Client: The target is chorismate lyase from Neisseriales, possibly just one domain of it: MIAHTPWHPSPPRLPPALLACLTERGSLTEHLIATGHPFGVTVVMQGMAEVAADEAQWLGLPPGSPAYVRHVLLTLSDTPVVAARSVTPPDATFWREVLERGGRSLGFTLFGELDDLERSPLAYCRAGDDHPLVRLARDAAGLHTPLQHLPARRSRFLRDGAPLIVAEAFLPTLERFLLS

The starting nanobody, numbered sequentially along its chain, is: QVQLVESGGGSVQAGGSLRLSCVASGDISRIFSYGWFRQAPGKEREGVAALIVPFKAPYYADSVKGRFTVSLDNAKNTVYLQMNSLKPEDTALYYCAASDDADHFSTAEKYFAYWGQGTQVTVSA

The predicted pose of the binder on its target:
């Protein structure tokens, strides 16, 4: 079964605070820290996994290929608010070393520590139930009911031609932290 | 480990200015954030300002926003707190603090592992 993930250049309809957060062109990590709530990162998984159908071309990989994947939850006051997925080709040594730093926020690395990065424009969707990002979000939020399509964004970073995809899905818990 | 030494405290009249300095030494390559805290007599210590090193992004308590500026001189490993338009309620013992925790950030003191001894600031009416 092949899933279509309709990533669009325009964001979905959202309340203003969520829209501002989803369309943040700088660091999402910095945006979350600006709420004043304690920020944290929880690593859920990292290692080799199958590339998602909507990722293969962007990474220069055949469909179904192994890729190096990192799944994390971003938390505010120990509550998961964002599910994040990072994916890079197995031979992207630089990106694998960055991802293998454990629980460190990529936001500090991508927007503070590294130079000479190219980043694609942000693309958006309401991610479907069969996408790894949505399954990560559902498990973290404890959702046992049928799928709710979650606001999501992604971009691709390049360094010396080596790609890294970073995608984030917003959990239902996020909005109240943005309004407080 | 990391050592932090504050200086620049003193007495000033309301409306005046002071600049605090905090020199960091030791294993400072691990520091991800600095904070300034203050404790007035009989009160709990509170966060005043913070700076996330990779972003060079400052954060301020509402009570000092627009009056205080935090900055970092990487060449000197020195964090500054410029305090302008001082008020008597700014009277406190001011502490420099640092965190090596890249996984968490907060202005709450429990997230800061390294502390200076403090420098007294007194603002008279």

Consultant: All structures and binding effects here are computed estimates, untested by experiment.

Client: The first step changes the binder's CDR3, alanine 102 to proline and serine 106 to threonine. The starting design has no reliable pose, so neither has known contacts. Does predicted binding go down?

Consultant: Yes, it goes down. The variant has no reliable pose either, so contacts cannot explain why. We keep the starting design.

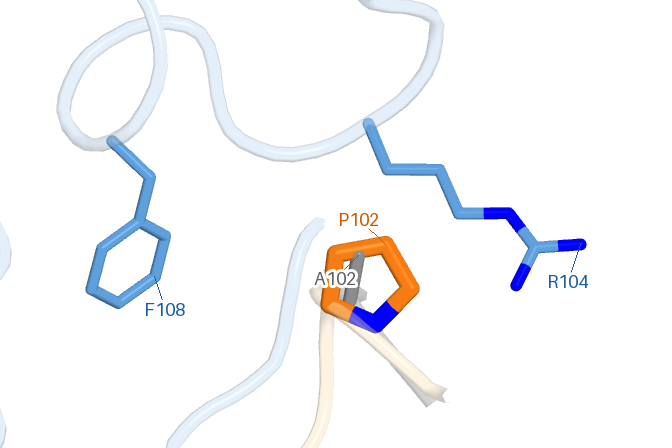
Alanine 102 to proline near target Arg104 and Phe108, with the old side chain gray, the new one orange and target residues blue. Each close-up shows one of several predicted models, with close polar atoms joined by dashes; the text follows the consensus of the predictions, so the two can differ.

Client: Are proline 54 to lysine in CDR2 and tyrosine 111 to asparagine in CDR3, again without known contacts, likely to make the binder stickier?

Consultant: Yes, likely stickier, and this becomes the best design so far. Lys54 lies against target Gly112 and Glu113, while Asn111 makes no lasting contact. A positive side chain may suit that acidic neighbor, though the two substitutions are not separated.

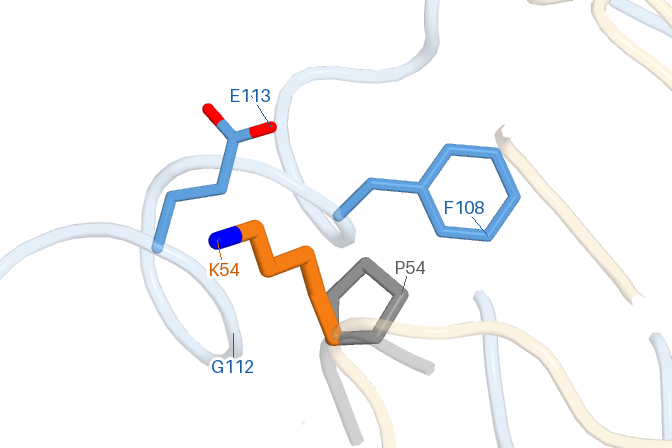
Proline 54 to lysine, with target Phe108, Gly112 and Glu113.

Client: Besides that lysine, binder Tyr59 touches target Ile33, and binder Ala102 touches target Arg104. If we make lysine 54 to glycine, tyrosine 59 to threonine and alanine 102 to glycine, do we lose affinity?

Consultant: Yes, predicted affinity falls sharply, and the pose becomes uncertain. Shrinking three contacting residues probably removes too much surface, but none can be blamed individually.

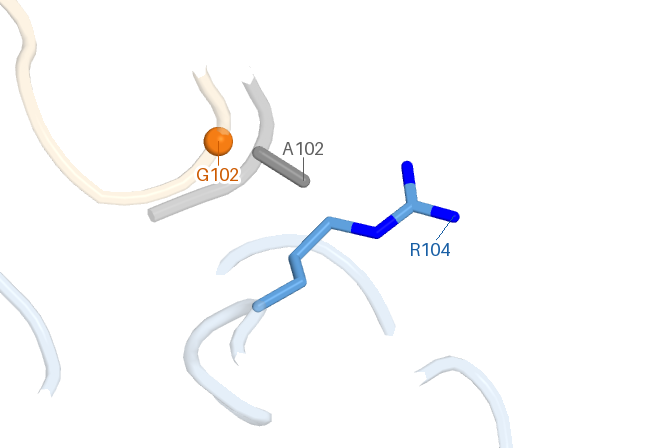
Alanine 102 to glycine, overlaid on the earlier pose beside target Arg104.

Client: Binder Ala108 in CDR3 has no consistent target contact. After alanine 108 to glutamate, does binding go down?

Consultant: Yes, modelled binding drops a long way, with no dependable pose. Contacts do not explain this; perhaps the larger, charged side chain disturbs the loop's shape.

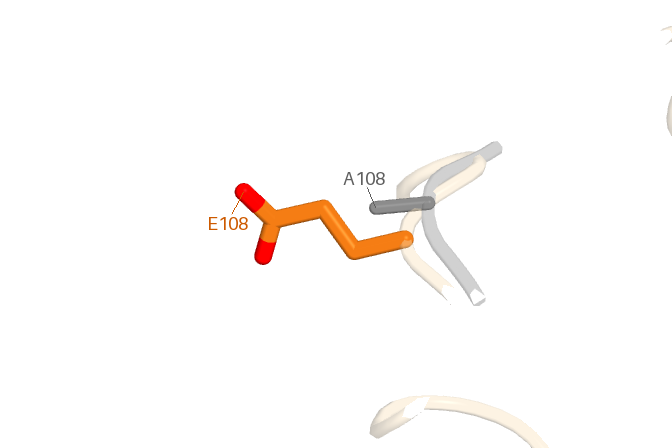
Alanine 108 to glutamate, with no target residue close enough to show.

Client: Binder Phe55 in CDR2 rests against target Thr29, Glu30, Gly107 and Phe108. Is phenylalanine 55 to tyrosine likely to make it stickier?

Consultant: No, likely far less sticky, and it no longer docks convincingly. Only a hydroxyl is added, which suggests this spot lacks room or a hydrogen-bond partner for it.

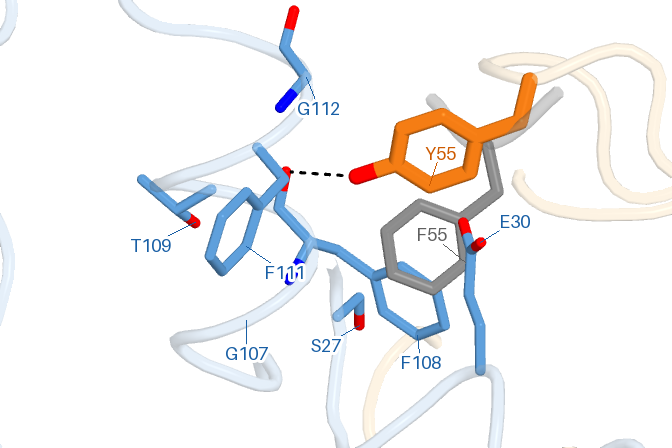
Phenylalanine 55 to tyrosine, with target residues including Glu30, Gly107 and Phe108.

Client: Binder Arg30 in CDR1 has no regular contact, Ile52 in CDR2 touches target Ile33 and Phe108, and Tyr59 touches Ile33. If we make arginine 30 to phenylalanine, isoleucine 52 to phenylalanine and tyrosine 59 to leucine, do we lose affinity?

Consultant: No, we gain a great deal of predicted affinity, and all three carry forward. Phe30 meets target Phe108, Phe52 covers Ile33, and Leu59 reaches the loop residues His37 and Pro38. Binder Asp103 gains contact with target Val41, while binder Lys54 leaves Glu113 and Ser106 loosens from Pro38. Together, the new side chains probably bury more of the target's nonpolar surface.

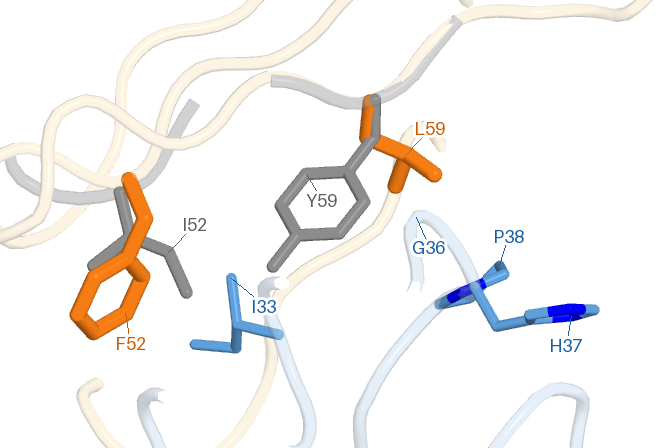
Tyrosine 59 to leucine and isoleucine 52 to phenylalanine, overlaid near target Ile33, His37 and Pro38.

Client: From there, after phenylalanine 30 to lysine and leucine 59 to tyrosine, the residues against target Phe108 and His37/Pro38, does binding go down?

Consultant: Yes, computed binding falls steeply. Lys30 finds no stable partner, and Tyr59 touches Gly36 instead. Binder Asp103 and Ser106 gain contact with target Arg104 and Pro38 respectively, but Asp103 loses its hydrogen bond to the Gly103 backbone. Giving up two hydrophobic contacts plausibly costs the most, so we keep Phe30 and Leu59.

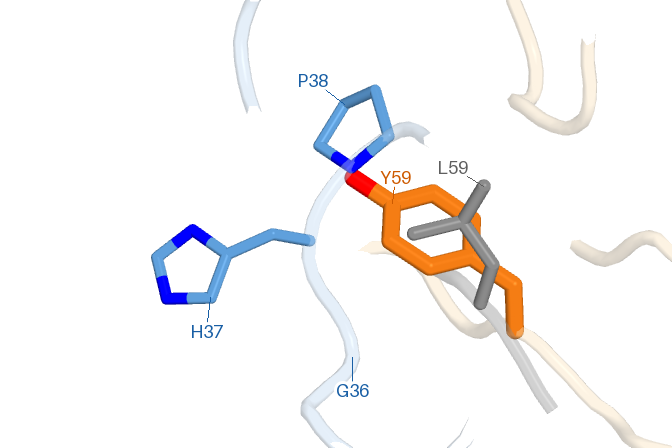
Leucine 59 to tyrosine, with target Gly36, His37 and Pro38.

Client: Binder Ala57 grazes target Ile33, Ser106 grazes Pro38, and Thr107 and Asn111 have no lasting contacts. Are alanine 57 to valine, serine 106 to threonine, threonine 107 to isoleucine and asparagine 111 to tyrosine likely to make it stickier?

Consultant: Yes, likely stickier, and all four stay. Val57 brushes target Ile33, Ala34 and Gly36, Thr106 brushes Phe39, and the other two still have no regular partner. Binder Phe55 leaves Ile33, but Phe52 and Lys54 now meet target Glu30, the lysine through a salt bridge. The benefit may be indirect, from a better fit on that helix.

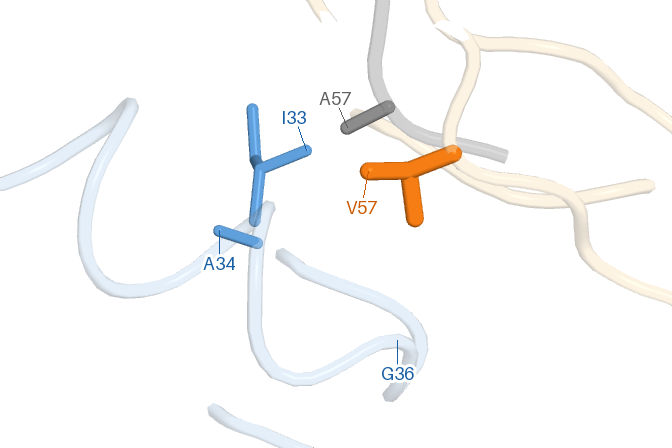
Alanine 57 to valine, with target Ile33, Ala34 and Gly36.

Client: Binder Phe32 has no consistent contact, Phe55 touches target Glu30, and Leu59 touches His37 and Pro38. Phe105 in CDR3 sits on Ile33 and shares a backbone hydrogen bond with Phe39. If we make phenylalanine 32 to tyrosine, phenylalanine 55 to tyrosine, leucine 59 to phenylalanine and phenylalanine 105 to asparagine, do we lose affinity?

Consultant: Yes, predicted affinity falls heavily, and no clear pose remains. Tyr55 was harmful alone earlier, and Asn105 may cover Ile33 poorly, but their shares are unknown.

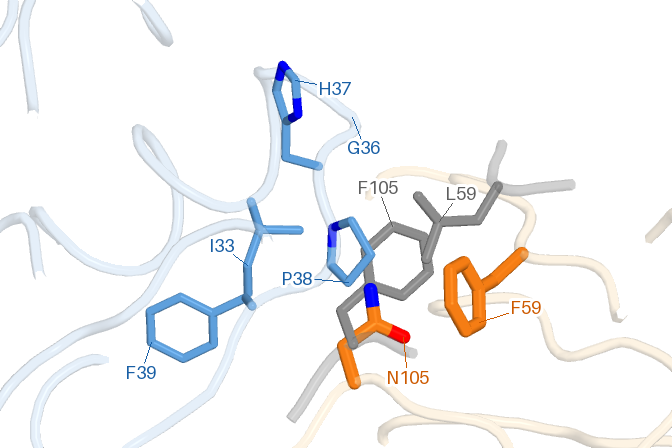
Phenylalanine 105 to asparagine and leucine 59 to phenylalanine, with target Ile33, His37, Pro38 and Phe39.

Client: Binder Phe52 contacts target Glu30 and Ile33, and Ala102 bonds backbone to backbone with target Gly103. After phenylalanine 52 to glutamate and alanine 102 to leucine, does binding go down?

Consultant: Yes, it is predicted to drop greatly, without a trustworthy pose. Glu52 would put negative charge beside an acid and a hydrophobic side chain, and Leu102 may crowd the target's loop.

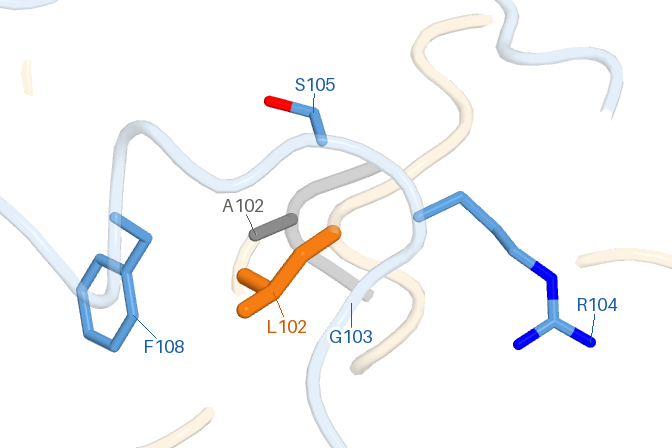
Alanine 102 to leucine, with target Gly103, Arg104, Ser105 and Phe108.

Client: Take binder Phe55 by target Glu30, Val57 by Ala34, Ala102 by Gly103 and Phe105 on Ile33. Are phenylalanine 55 to methionine, valine 57 to serine, alanine 102 to serine and phenylalanine 105 to leucine likely to make it stickier?

Consultant: No, likely less sticky. Met55 touches target Thr29, Glu30, Ile33 and Phe108. Ser57 hydrogen-bonds to Glu30, Ser102 to the backbone from Gly103 to Ser105, and Leu105 keeps its predecessor's contacts. However, the pose shifts, and binder Phe52 trades Glu30 and Ile33 for Phe39 and Phe108. The added hydrogen bonds apparently do not compensate for the altered packing.

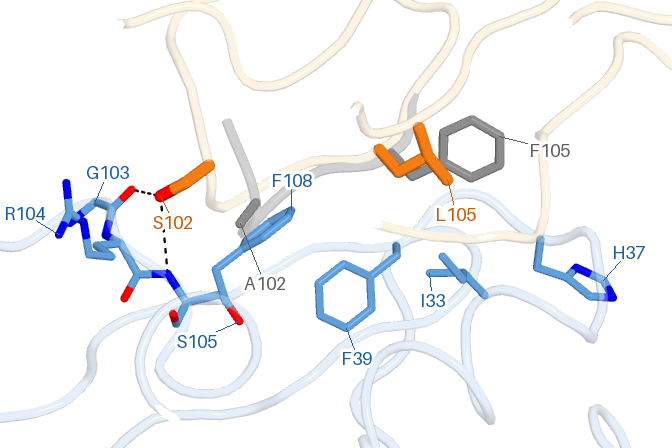
Alanine 102 to serine and phenylalanine 105 to leucine, with target Ile33, Phe39, Gly103 and Arg104.

Client: Binder Phe52 and Val57 lie by target Ile33, Leu59 by His37 and Pro38, and His104 against Gly40. If we make phenylalanine 52 to tyrosine, valine 57 to serine, leucine 59 to tyrosine and histidine 104 to arginine, do we lose affinity?

Consultant: Yes, expected affinity falls substantially, and the binder has no settled placement. Three new hydroxyls may suit this largely nonpolar patch poorly, though the arginine could also contribute.

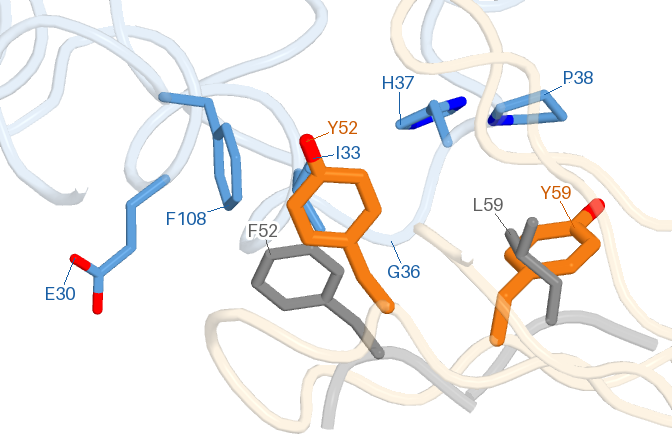
Leucine 59 to tyrosine and phenylalanine 52 to tyrosine, with target Glu30, Ile33, His37 and Pro38.

Client: Binder Lys54 pairs with target Glu30, and Phe105 contacts Ile33 and Phe39. After lysine 54 to histidine and phenylalanine 105 to asparagine, does binding go down?

Consultant: Yes, modelled binding goes far down, and the pose is unresolved. Histidine is shorter and mostly neutral, so the salt bridge probably disappears along with the ring covering Ile33.

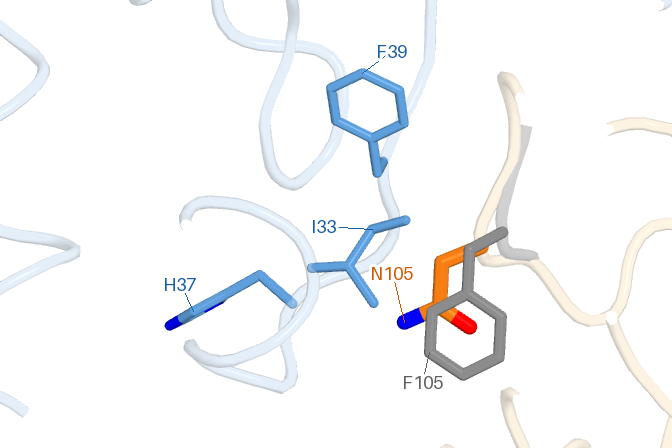
Phenylalanine 105 to asparagine, overlaid on the earlier pose with target Ile33, His37 and Phe39.

Client: In CDR3, Asp100 skims target Gly103, while Asp103 and Phe105 make backbone hydrogen bonds with Val41 and Phe39. Are aspartate 100 to serine, aspartate 103 to proline and phenylalanine 105 to arginine likely to make it stickier?

Consultant: No, likely much less sticky, with no credible pose. Proline lacks a backbone NH and may disrupt pairing with the target's strand. The step also removes two acids and adds a positive charge to a loop that binds near target arginines.

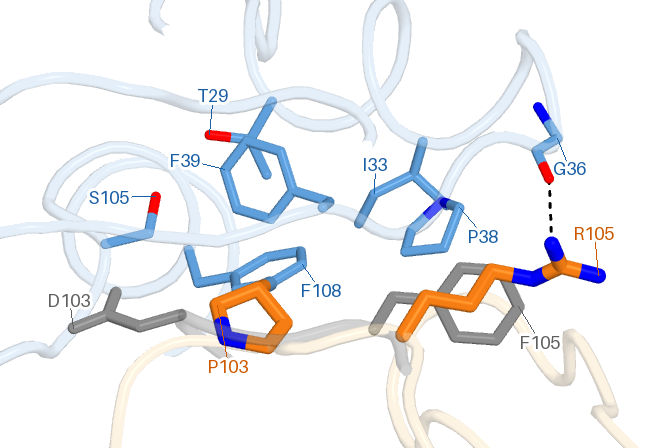
Aspartate 103 to proline and phenylalanine 105 to arginine, with target Ile33, Pro38 and Phe39.

Client: Binder Phe55, Ala102 and Phe105 still meet target Glu30, Gly103 and Ile33 respectively. If we make phenylalanine 55 to leucine, alanine 102 to leucine and phenylalanine 105 to alanine, do we lose affinity?

Consultant: Yes, the predicted loss is large. Leu55 touches target Glu30 and Ile33, and Ala105 retains Ile33 and the Phe39 backbone bond. Leu102 leans on Arg104 and Phe108 but loses the Gly103 bond. Binder Asp103 gains target Arg104, while Phe52 loses Glu30 and Leu59 loses His37. Backbone pairing seems insufficient without well-fitting side chains.

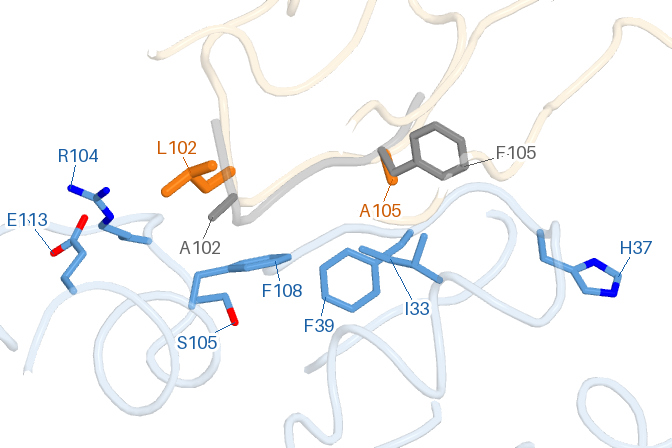
Phenylalanine 105 to alanine and alanine 102 to leucine, with target Ile33, Phe39, Arg104 and Phe108.

Client: After alanine 102 to glycine alone, at that backbone bond to target Gly103, does binding go down?

Consultant: No, predicted binding goes up instead, making this the best design so far. Gly102 gives up that bond and only grazes target Thr29, Phe39 and Arg104. Binder Asp100 and Asp103 now form salt bridges with target Arg104 and Arg70, so a smaller, more flexible residue may let the loop seat better. The earlier loss with Gly102 probably reflected its companion substitutions or that design's different context.

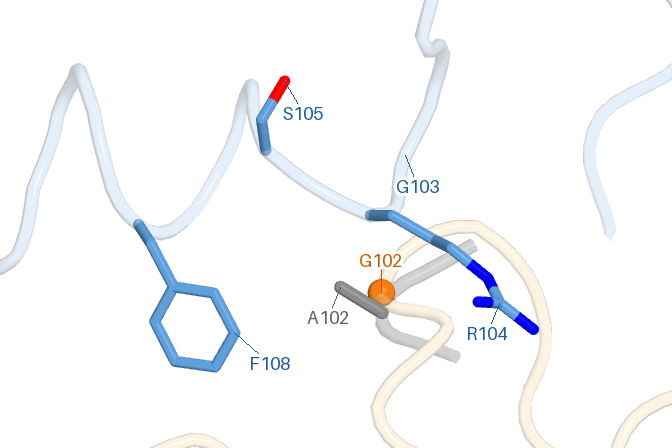
Alanine 102 to glycine, with target Gly103, Arg104, Ser105 and Phe108.

Client: Binder Phe30 touches target Phe108, Phe52 and Val57 adjoin Ile33, and Leu59 touches His37 and Pro38. Are phenylalanine 30 to lysine, phenylalanine 52 to asparagine, valine 57 to alanine and leucine 59 to tyrosine likely to make it stickier?

Consultant: No, likely far less sticky, and the pose becomes unreliable. The step probably strips away too much hydrophobic contact, so we keep the previous design.

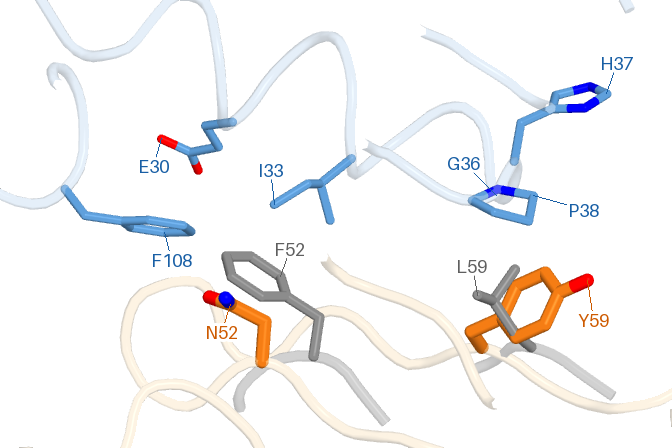
Leucine 59 to tyrosine and phenylalanine 52 to asparagine, with target Glu30, Ile33, His37 and Pro38.

Client: Which design is best overall?

Consultant: The one from the lone alanine 102 to glycine step, with a confidently modelled interface and far better predicted binding than the start: QVQLVESGGGSVQAGGSLRLSCVASGDISFIFSYGWFRQAPGKEREGVAALFVKFKVPLYADSVKGRFTVSLDNAKNTVYLQMNSLKPEDTALYYCAASDDGDHFTIAEKYFAYWGQGTQVTVSA

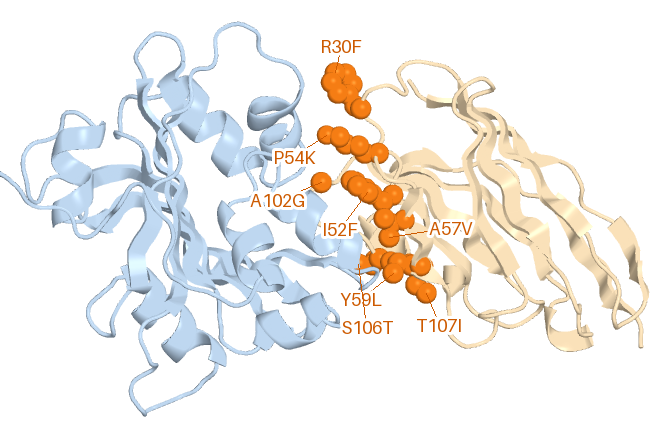
The final complex, with the target pale blue, the binder pale orange and side chains differing from the start as orange spheres.

Client: What does this target want from a binder?

Consultant: The predictions favor hydrophobic cover: binder Phe32, Phe52 and Phe105 around target Ile33, Phe30 on Phe108, Phe55 against Glu30, and Leu59 on His37 and Pro38. They favor a CDR3 with glycine at 102 and backbone bonds from binder 103 and 105 to the target's strand at Val41 and Phe39. Matching charges complete the interface, with binder Lys54 facing Glu30, Asp100 facing Arg104 and Asp103 facing Arg70.

They disfavor tyrosine at binder 55 and glutamate at 108, each harmful alone. Polar replacements at 30, 52 and 105, tyrosine at 59, leucine at 102 and proline at 103 also look worth avoiding, though that evidence comes only from combined substitutions.